Binder variants against an AsnC family transcriptional regulator

The target is an AsnC family transcriptional regulator from Streptomyces.

Target sequence: MHSGGRGEGARRVARLRRSGVILGHELRLDPAKLGRGLEALLSVQLRPHRRELVGPFVERIRALPESRSLFHLAGPDDYLVHVAVADTADLQRLVLDEFTSRREVARVETRLIFQQWSCGPLLPPARDGSAIS

Starting minibinder sequence: GVVVAEFELEDPKGKEYTFTIRAPKPEGASEEFEQAKEKVLKQMKEIKEKYKDDPEKRQEEAQKAIEGYFQDLIDIYKQWEKEQEAKANQ

Here is the predicted structure of the unmutated complex.
Amino acid sequence: MHSGGRGEGARRVARLRRSGVILGHELRLDPAKLGRGLEALLSVQLRPHRRELVGPFVERIRALPESRSLFHLAGPDDYLVHVAVADTADLQRLVLDEFTSRREVARVETRLIFQQWSCGPLLPPARDGSAIS
Amino acid sequence: GVVVAEFELEDPKGKEYTFTIRAPKPEGASEEFEQAKEKVLKQMKEIKEKYKDDPEKRQEEAQKAIEGYFQDLIDIYKQWEKEQEAKANQ
Repeated sequence: MHSGGRGEGARRVARLRRSGVILGHELRLDPAKLGRGLEALLSVQLRPHRRELVGPFVERIRALPESRSLFHLAGPDDYLVHVAVADTADLQRLVLDEFTSRREVARVETRLIFQQWSCGPLLPPARDGSAIS
Repeated sequence: GVVVAEFELEDPKGKEYTFTIRAPKPEGASEEFEQAKEKVLKQMKEIKEKYKDDPEKRQEEAQKAIEGYFQDLIDIYKQWEKEQEAKANQ
């Protein structure tokens, strides 16, 4: 696509911000230069009979300085936590202290991230040929 | 496919816990990923025997072996990715 298409995209972004679809913006920071060059996804299974501990678990993980995001999943694991740490010793300590040792956690599995990419904003589906509403 | 490596580690009080690493195996690098797993598991077995009476040293050496395993997987993946780009340009 030509550079003119980028100008059209900028106007769409501004409109989406005014409508509340886009909530804001942030600086893109290099995690390695912040001392957190090792990233992983933690797959976490909680114990079924600890429902009263789910809320506190979510709040605790959201508050961890290592946590980048947290997803509640369908499937065999209950949560996926994106973390960033300095090195493997810190990762092992994090997993022990905040996951394996906690009574609400039945299992945790560390998934290495080999690459990750940022993607552009989610746009509405194309409306070519759509009827007048 | 995936490779899963499980390590039995010790906390500072000597209590055992499992540290589990799961990594996707790219087709075409599967042997290298399995060799890296075999290498680190052999290292862990040797560490446990060599330092069976020195828990602090045992844990320190285990952490170093796991760090090396992480680096091995990253290096293998980067090489595989480089080779895929070369094939796409043929």

All structures and outcomes here are computed predictions, and none has been checked by experiment.

We begin with R22E, in the binder's second strand. Arg22 lies against the target's Glu109 and Arg111, forming a salt bridge with the former, while its backbone hydrogen-bonds to those of Thr110 and Leu112. Relative to the starting design, R22E is predicted to be detrimental to binding. The variant cannot be placed reliably on the target, so there are no new contacts to read. Presumably, facing Glu109 with another acid costs more than is gained by removing the like charge beside Arg111. The starting sequence remains the working design.

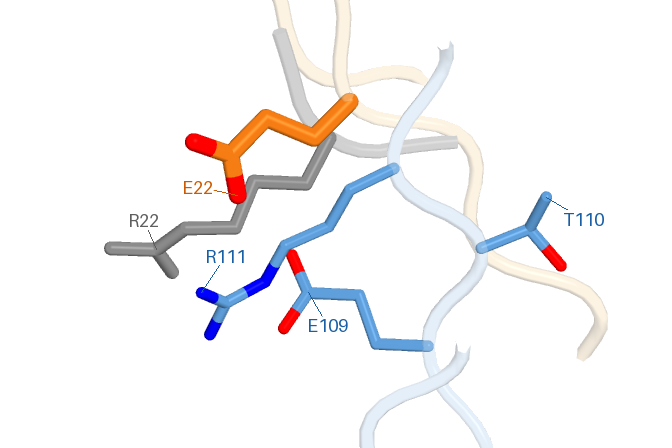
R22E beside target Glu109, Thr110 and Arg111, with the old side chain in gray, the new one in orange and target residues in blue. Here and below, any dashes link polar atoms that lie close in one sampled model; the text goes by what most predictions agree on, which may be fewer bonds.

Next is E67V, in the binder's second helix, where Glu67 rests on the target's Thr88. It would seem that this change leaves predicted affinity higher. Valine keeps Thr88 and adds the target's Ala89 and Gln92, suggesting that a compact nonpolar group fits this helical surface better than a carboxylate. Contacts also shift elsewhere: a few packing contacts go, and binder Lys15 gains hydrogen bonds to the target backbone at Thr100 and Arg102, though it nears the like-charged Arg47. E67V is carried forward.

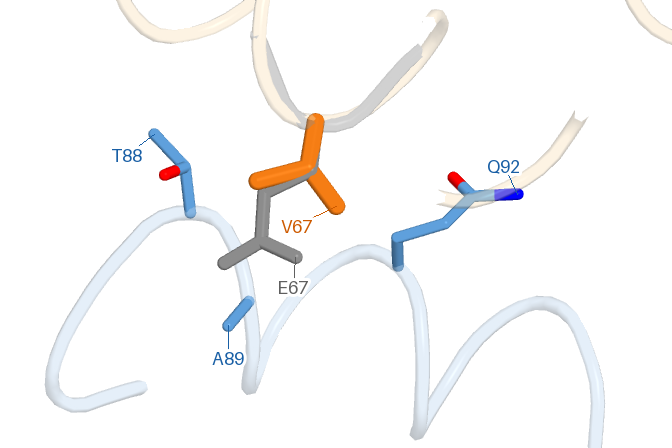
E67V with target Thr88, Ala89 and Gln92, the old binder superimposed on the new pose.

Farther along that helix, Y77W replaces a tyrosine that touches the target's Phe114 and Gln115 and hydrogen-bonds to the latter. The predicted outcome is essentially no change in affinity. Tryptophan touches both residues without making the hydrogen bond, so the aromatic surface probably matters more than the hydroxyl. The working design keeps Tyr77.

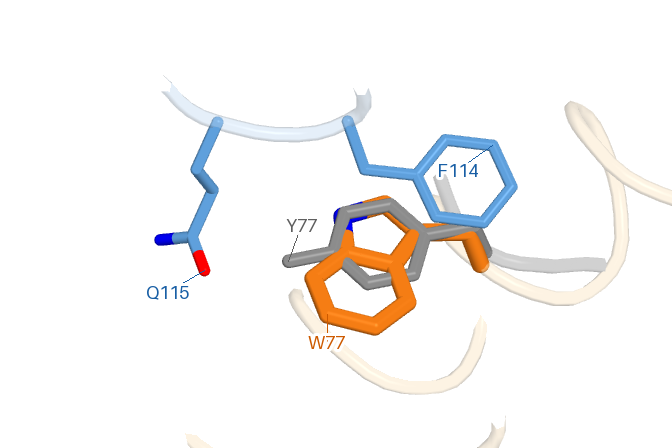
Y77W beside target Phe114 and Gln115.

Y77I exchanges the same tyrosine, with its contacts to target Phe114 and Gln115, for a branched aliphatic residue. In the model, this makes the binder bind far worse, and it is set aside. No dependable arrangement of the complex emerges. Since tryptophan is tolerated, the likely need is for a large, flat ring: isoleucine is hydrophobic but has less reach, and its beta branching is less comfortable in a helix.

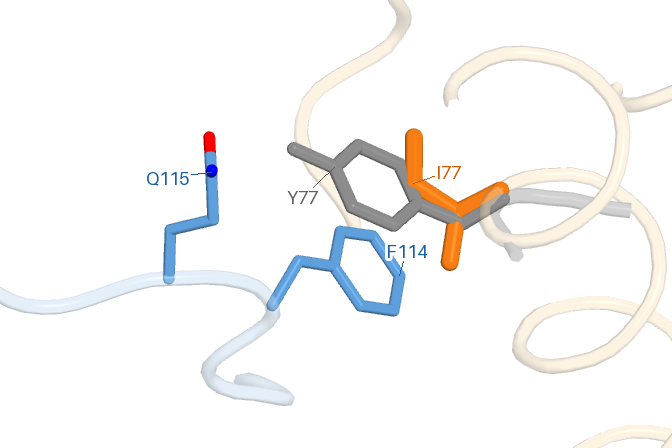
Y77I beside target Phe114 and Gln115.

I74V trims one carbon from a second-helix residue that, in the working design, leans on the target's Leu38. The change is expected to be about neutral for binding. Valine only grazes the target's Leu38, Thr88 and Phe114, which suggests that close packing here contributes little. Ile74 stays.

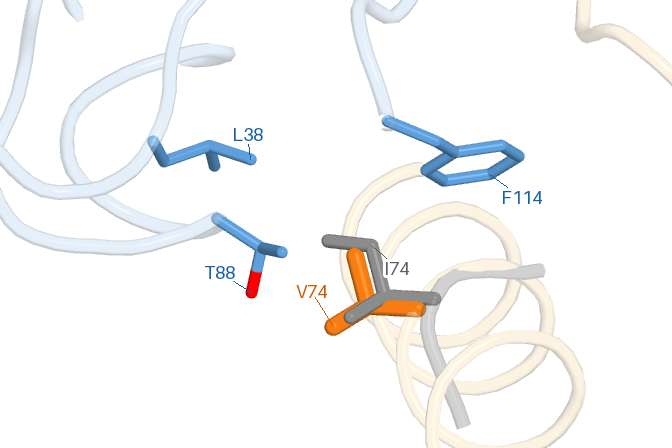
I74V among target Leu38, Thr88 and Phe114.

One helical turn back, F70M alters a binder residue whose ring contacts the target's Thr88, Leu91, Gln92, Thr110 and Leu112. Modelled affinity appears to come out higher. Methionine retains only Thr88, Leu91 and Leu112, so the contacts alone do not explain the gain. Perhaps a flexible nonpolar chain settles between the target's helix and strand with less strain than a rigid ring. The working design is now E67V/F70M.

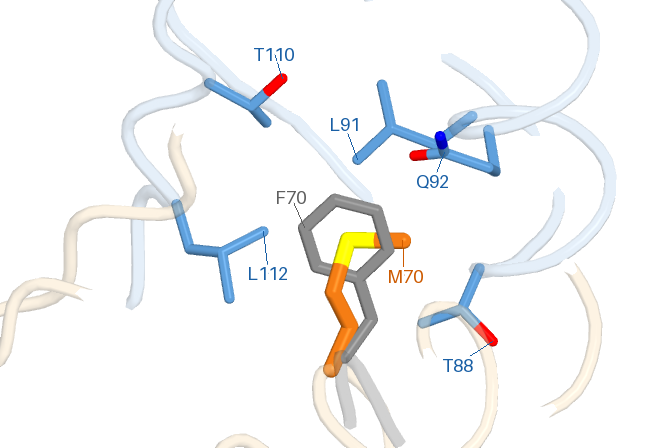
F70M among target Thr88, Leu91, Gln92, Thr110 and Leu112.

V3L takes us to the binder's first strand, where Val3 has no lasting contact with the target. The prediction is a loss of affinity. Leucine makes no lasting contact either, although binder Ala23 comes away from target Leu112. The effect is probably indirect: valine favors strand geometry more than leucine does, and the larger side chain may disturb the binder's own packing. Val3 is retained.

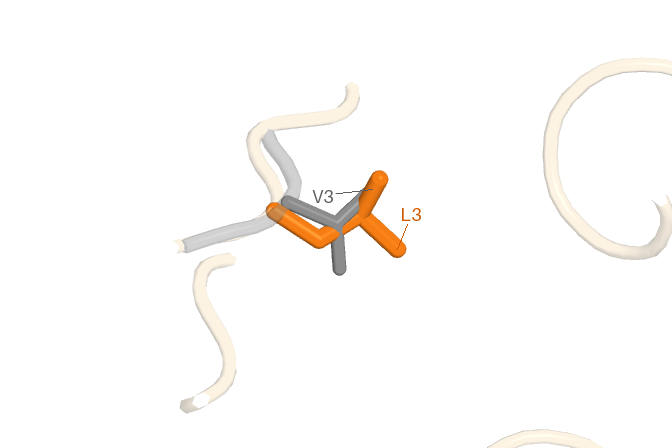
V3L, with no target residue near enough to be drawn.

R58K swaps one basic residue for another in the binder's second helix, at a position that does not consistently reach the target. The variant is computed to bind much as before. Lysine likewise finds no regular partner, and conserving the charge away from the interface plausibly disturbs little. The change is not carried forward.

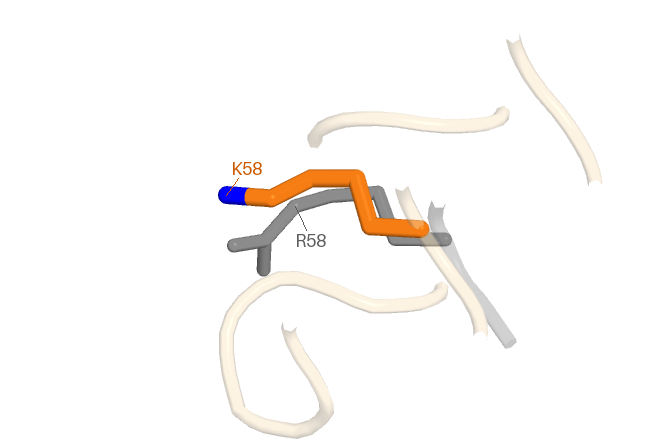
R58K, with no target residue within drawing range.

In the next round, Q63A shortens a second-helix glutamine that hydrogen-bonds to the target's Gln92 and lies against Leu96. Relative to the working design, it is predicted to be roughly neutral. Alanine merely brushes Gln92. Elsewhere, binder Ile21 gains contact with target Leu112, while binder Ile66 leaves Gln92 and binder Thr20 loses its backbone bond to target Val108. The glutamine's contacts seem dispensable, but with nothing gained, Gln63 stays.

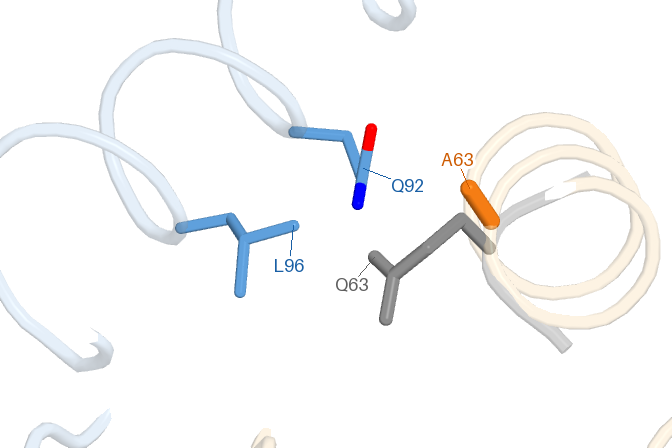
Q63A near target Gln92 and Leu96.

Q63S puts a small polar group in place of that glutamine, again opposite target Gln92 and Leu96. This would seem to leave predicted affinity about where it was. Serine makes only glancing contact with both, and binder Lys15 picks up a hydrogen bond to the backbone of target Val105. With both small residues tolerated, the glutamine's hydrogen bond may be worth little more than one made to water. The working design is unchanged.

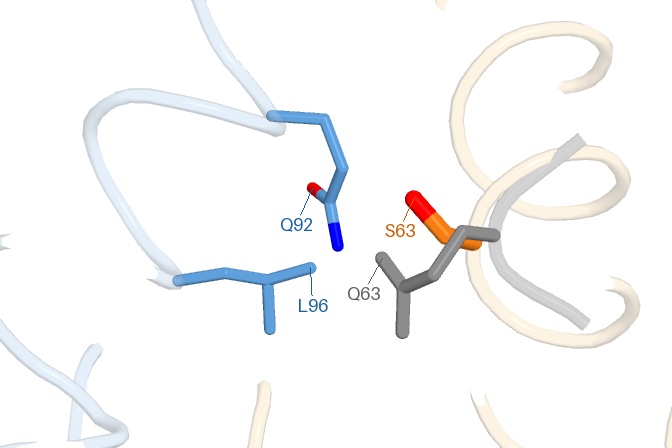
Q63S near target Gln92 and Leu96.

T20W returns to the binder's second strand. Thr20 pairs through its backbone with the target's Val108 and Thr110, and touches Glu109. The computed outcome is no appreciable change in affinity. Tryptophan spreads over target Arg107 and Glu109 and keeps the backbone bond to Thr110, but not the one to Val108; binder Phe19 also meets target Thr100. Extra packing may offset poorer strand pairing. The change is not kept.

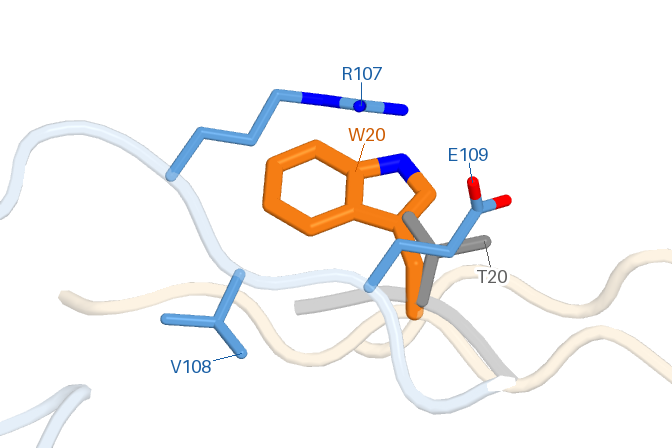
T20W alongside target Arg107, Val108 and Glu109.

T20S instead removes a methyl group from this threonine, which sits against target Glu109 and pairs with Val108 and Thr110. The change makes the binder bind better in the model. Serine preserves those contacts and adds hydrogen bonds to the target's Arg107 and Glu109. Nearby, binder Thr18 gains a backbone bond to target Ala106 and contact with Arg107, and binder Lys15 bonds to the backbone of target Val105. A less hindered hydroxyl probably finds polar partners while, unlike tryptophan, letting the strand pairing extend. The working design becomes T20S/E67V/F70M.

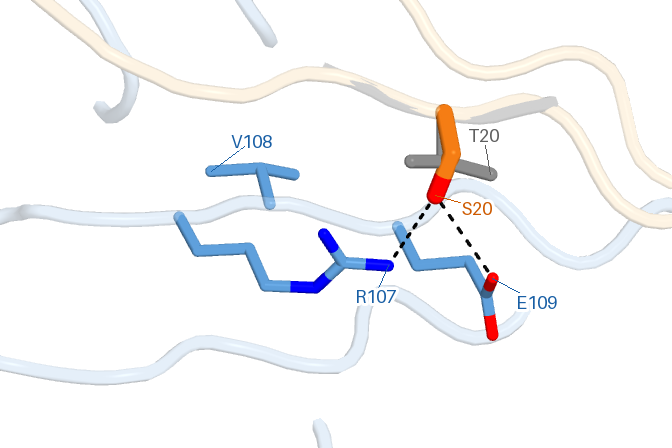
T20S alongside target Arg107, Val108 and Glu109.

Next door, I21Q introduces an amide where binder Ile21 nestles against the target's Thr110 and Leu112. It is expected to be detrimental to binding. Glutamine still touches both and even hydrogen-bonds to the Thr110 backbone, but binder Phe19 loses contact with target Val108. The new bond likely fails to repay the cost of stripping water from an amide in a largely nonpolar setting. Ile21 remains.

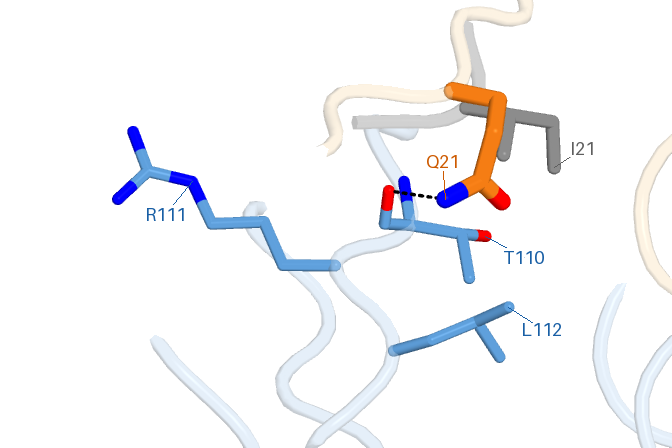
I21Q with target Thr110, Arg111 and Leu112.

F33M lies in the binder's first helix, where Phe33 meets the target's Phe114. Modelled affinity appears to stay about the same. Methionine only skims Phe114, and binder Ile21 loses touch with target Thr110. This particular contact between rings therefore seems secondary. The working design keeps Phe33.

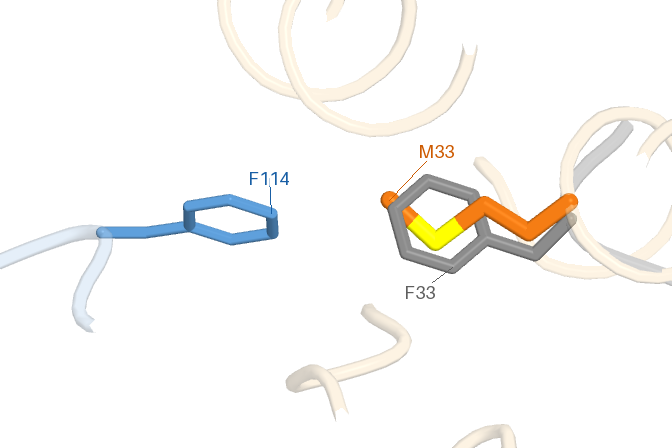
F33M next to target Phe114.

L73F enlarges a second-helix leucine that rests against the target's Leu112. The predicted outcome is a large loss of affinity. Phenylalanine contacts target Phe114 instead, as binder Ile74 now does too. Meanwhile binder Ala23 loses both Leu112 and Phe114, and binder Ile21 loses target Thr110. The ring probably acts as a wedge, crowding the binder's strand side chains away from their partners. Leu73 is retained.

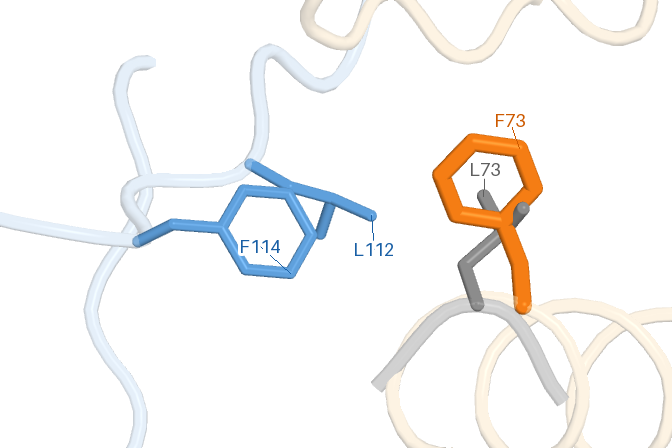
L73F with target Leu112 and Phe114.

T18F concerns a second-strand threonine that pairs with the backbone of target Ala106 and Val108 and lies against Arg107. The variant is predicted to bind much as the working design does. Phenylalanine keeps the Arg107 contact, but the backbone bonds disappear, as does the contact between binder Ile21 and target Thr110. An aromatic ring against arginine may compensate, though the contacts do not establish that. Thr18 stays.

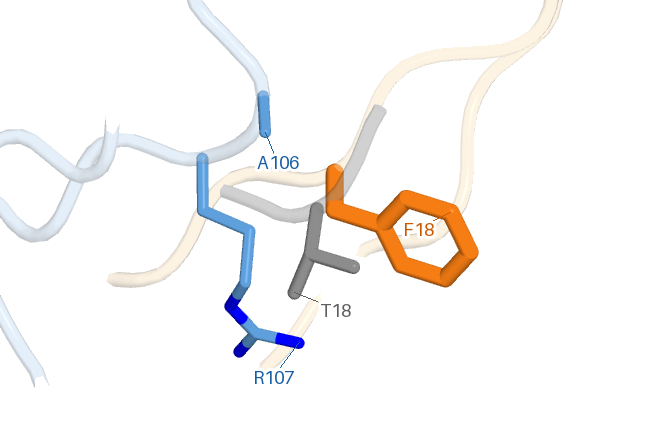
T18F beside target Ala106 and Arg107.

Y17K changes the adjacent binder residue, a tyrosine that sits against the target's Thr100. Relative to the working design, it is computed to be detrimental to binding. Lysine still touches Thr100 and hydrogen-bonds to the target backbone at Thr100, Arg102 and Val105. However, binder Lys15 loses its own bonds to Thr100 and Arg102, and binder Glu6 loses its salt bridge to target Arg107. The two lysines seem to compete for one site, so the new bonds largely replace existing ones. Tyr17 is kept.

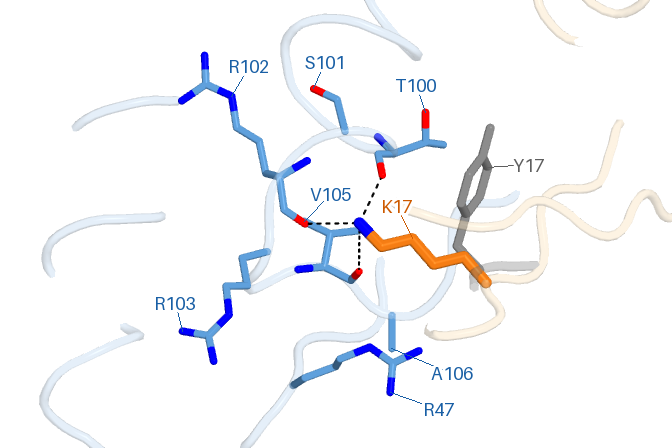
Y17K with target residues including Arg47, Thr100, Arg102 and Val105.

The best design of the series is T20S/E67V/F70M. It is predicted to bind far better than the starting design, and its interface is modelled with confidence.

Final sequence: GVVVAEFELEDPKGKEYTFSIRAPKPEGASEEFEQAKEKVLKQMKEIKEKYKDDPEKRQEEAQKAIVGYMQDLIDIYKQWEKEQEAKANQ

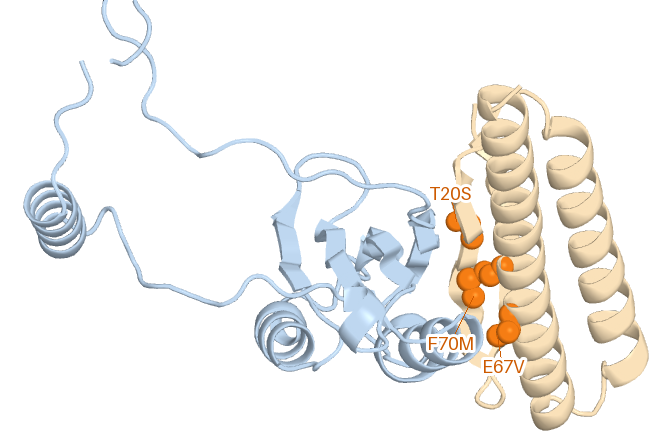
The whole final complex, with the target in pale blue, the binder in pale orange and the side chains of T20S/E67V/F70M as orange spheres.

For this target, the predictions favor a binder strand that pairs backbone to backbone with the target strand from Ala106 to Leu112, here through binder positions 18, 20 and 22. On one face, they favor a small hydroxyl at binder position 20 for the target's Arg107 and Glu109, and arginine at 22 for the salt bridge to Glu109. On the other, binder Phe19, Ile21 and Ala23 supply nonpolar packing along target Val95, Thr110, Leu112 and Phe114, although of these only position 21 was varied. Near the strand's start, binder Lys15 serves the target backbone around Thr100 to Val105, with tyrosine preferred over another lysine at 17.

From the binder's second helix, the predictions favor nonpolar side chains of fitting size: valine at 67 against target Thr88, Ala89 and Gln92, methionine at 70 against target Leu91 and Leu112, leucine at 73 against Leu112, and a large aromatic at 77 against target Phe114. Binder positions 18, 33, 58, 63 and 74 tolerate the changes tried. The predictions argue against an acid at binder position 22, a polar amide at 21, a bulky ring at 73, isoleucine in place of the ring at 77, and leucine at 3, even though that position lies off the interface.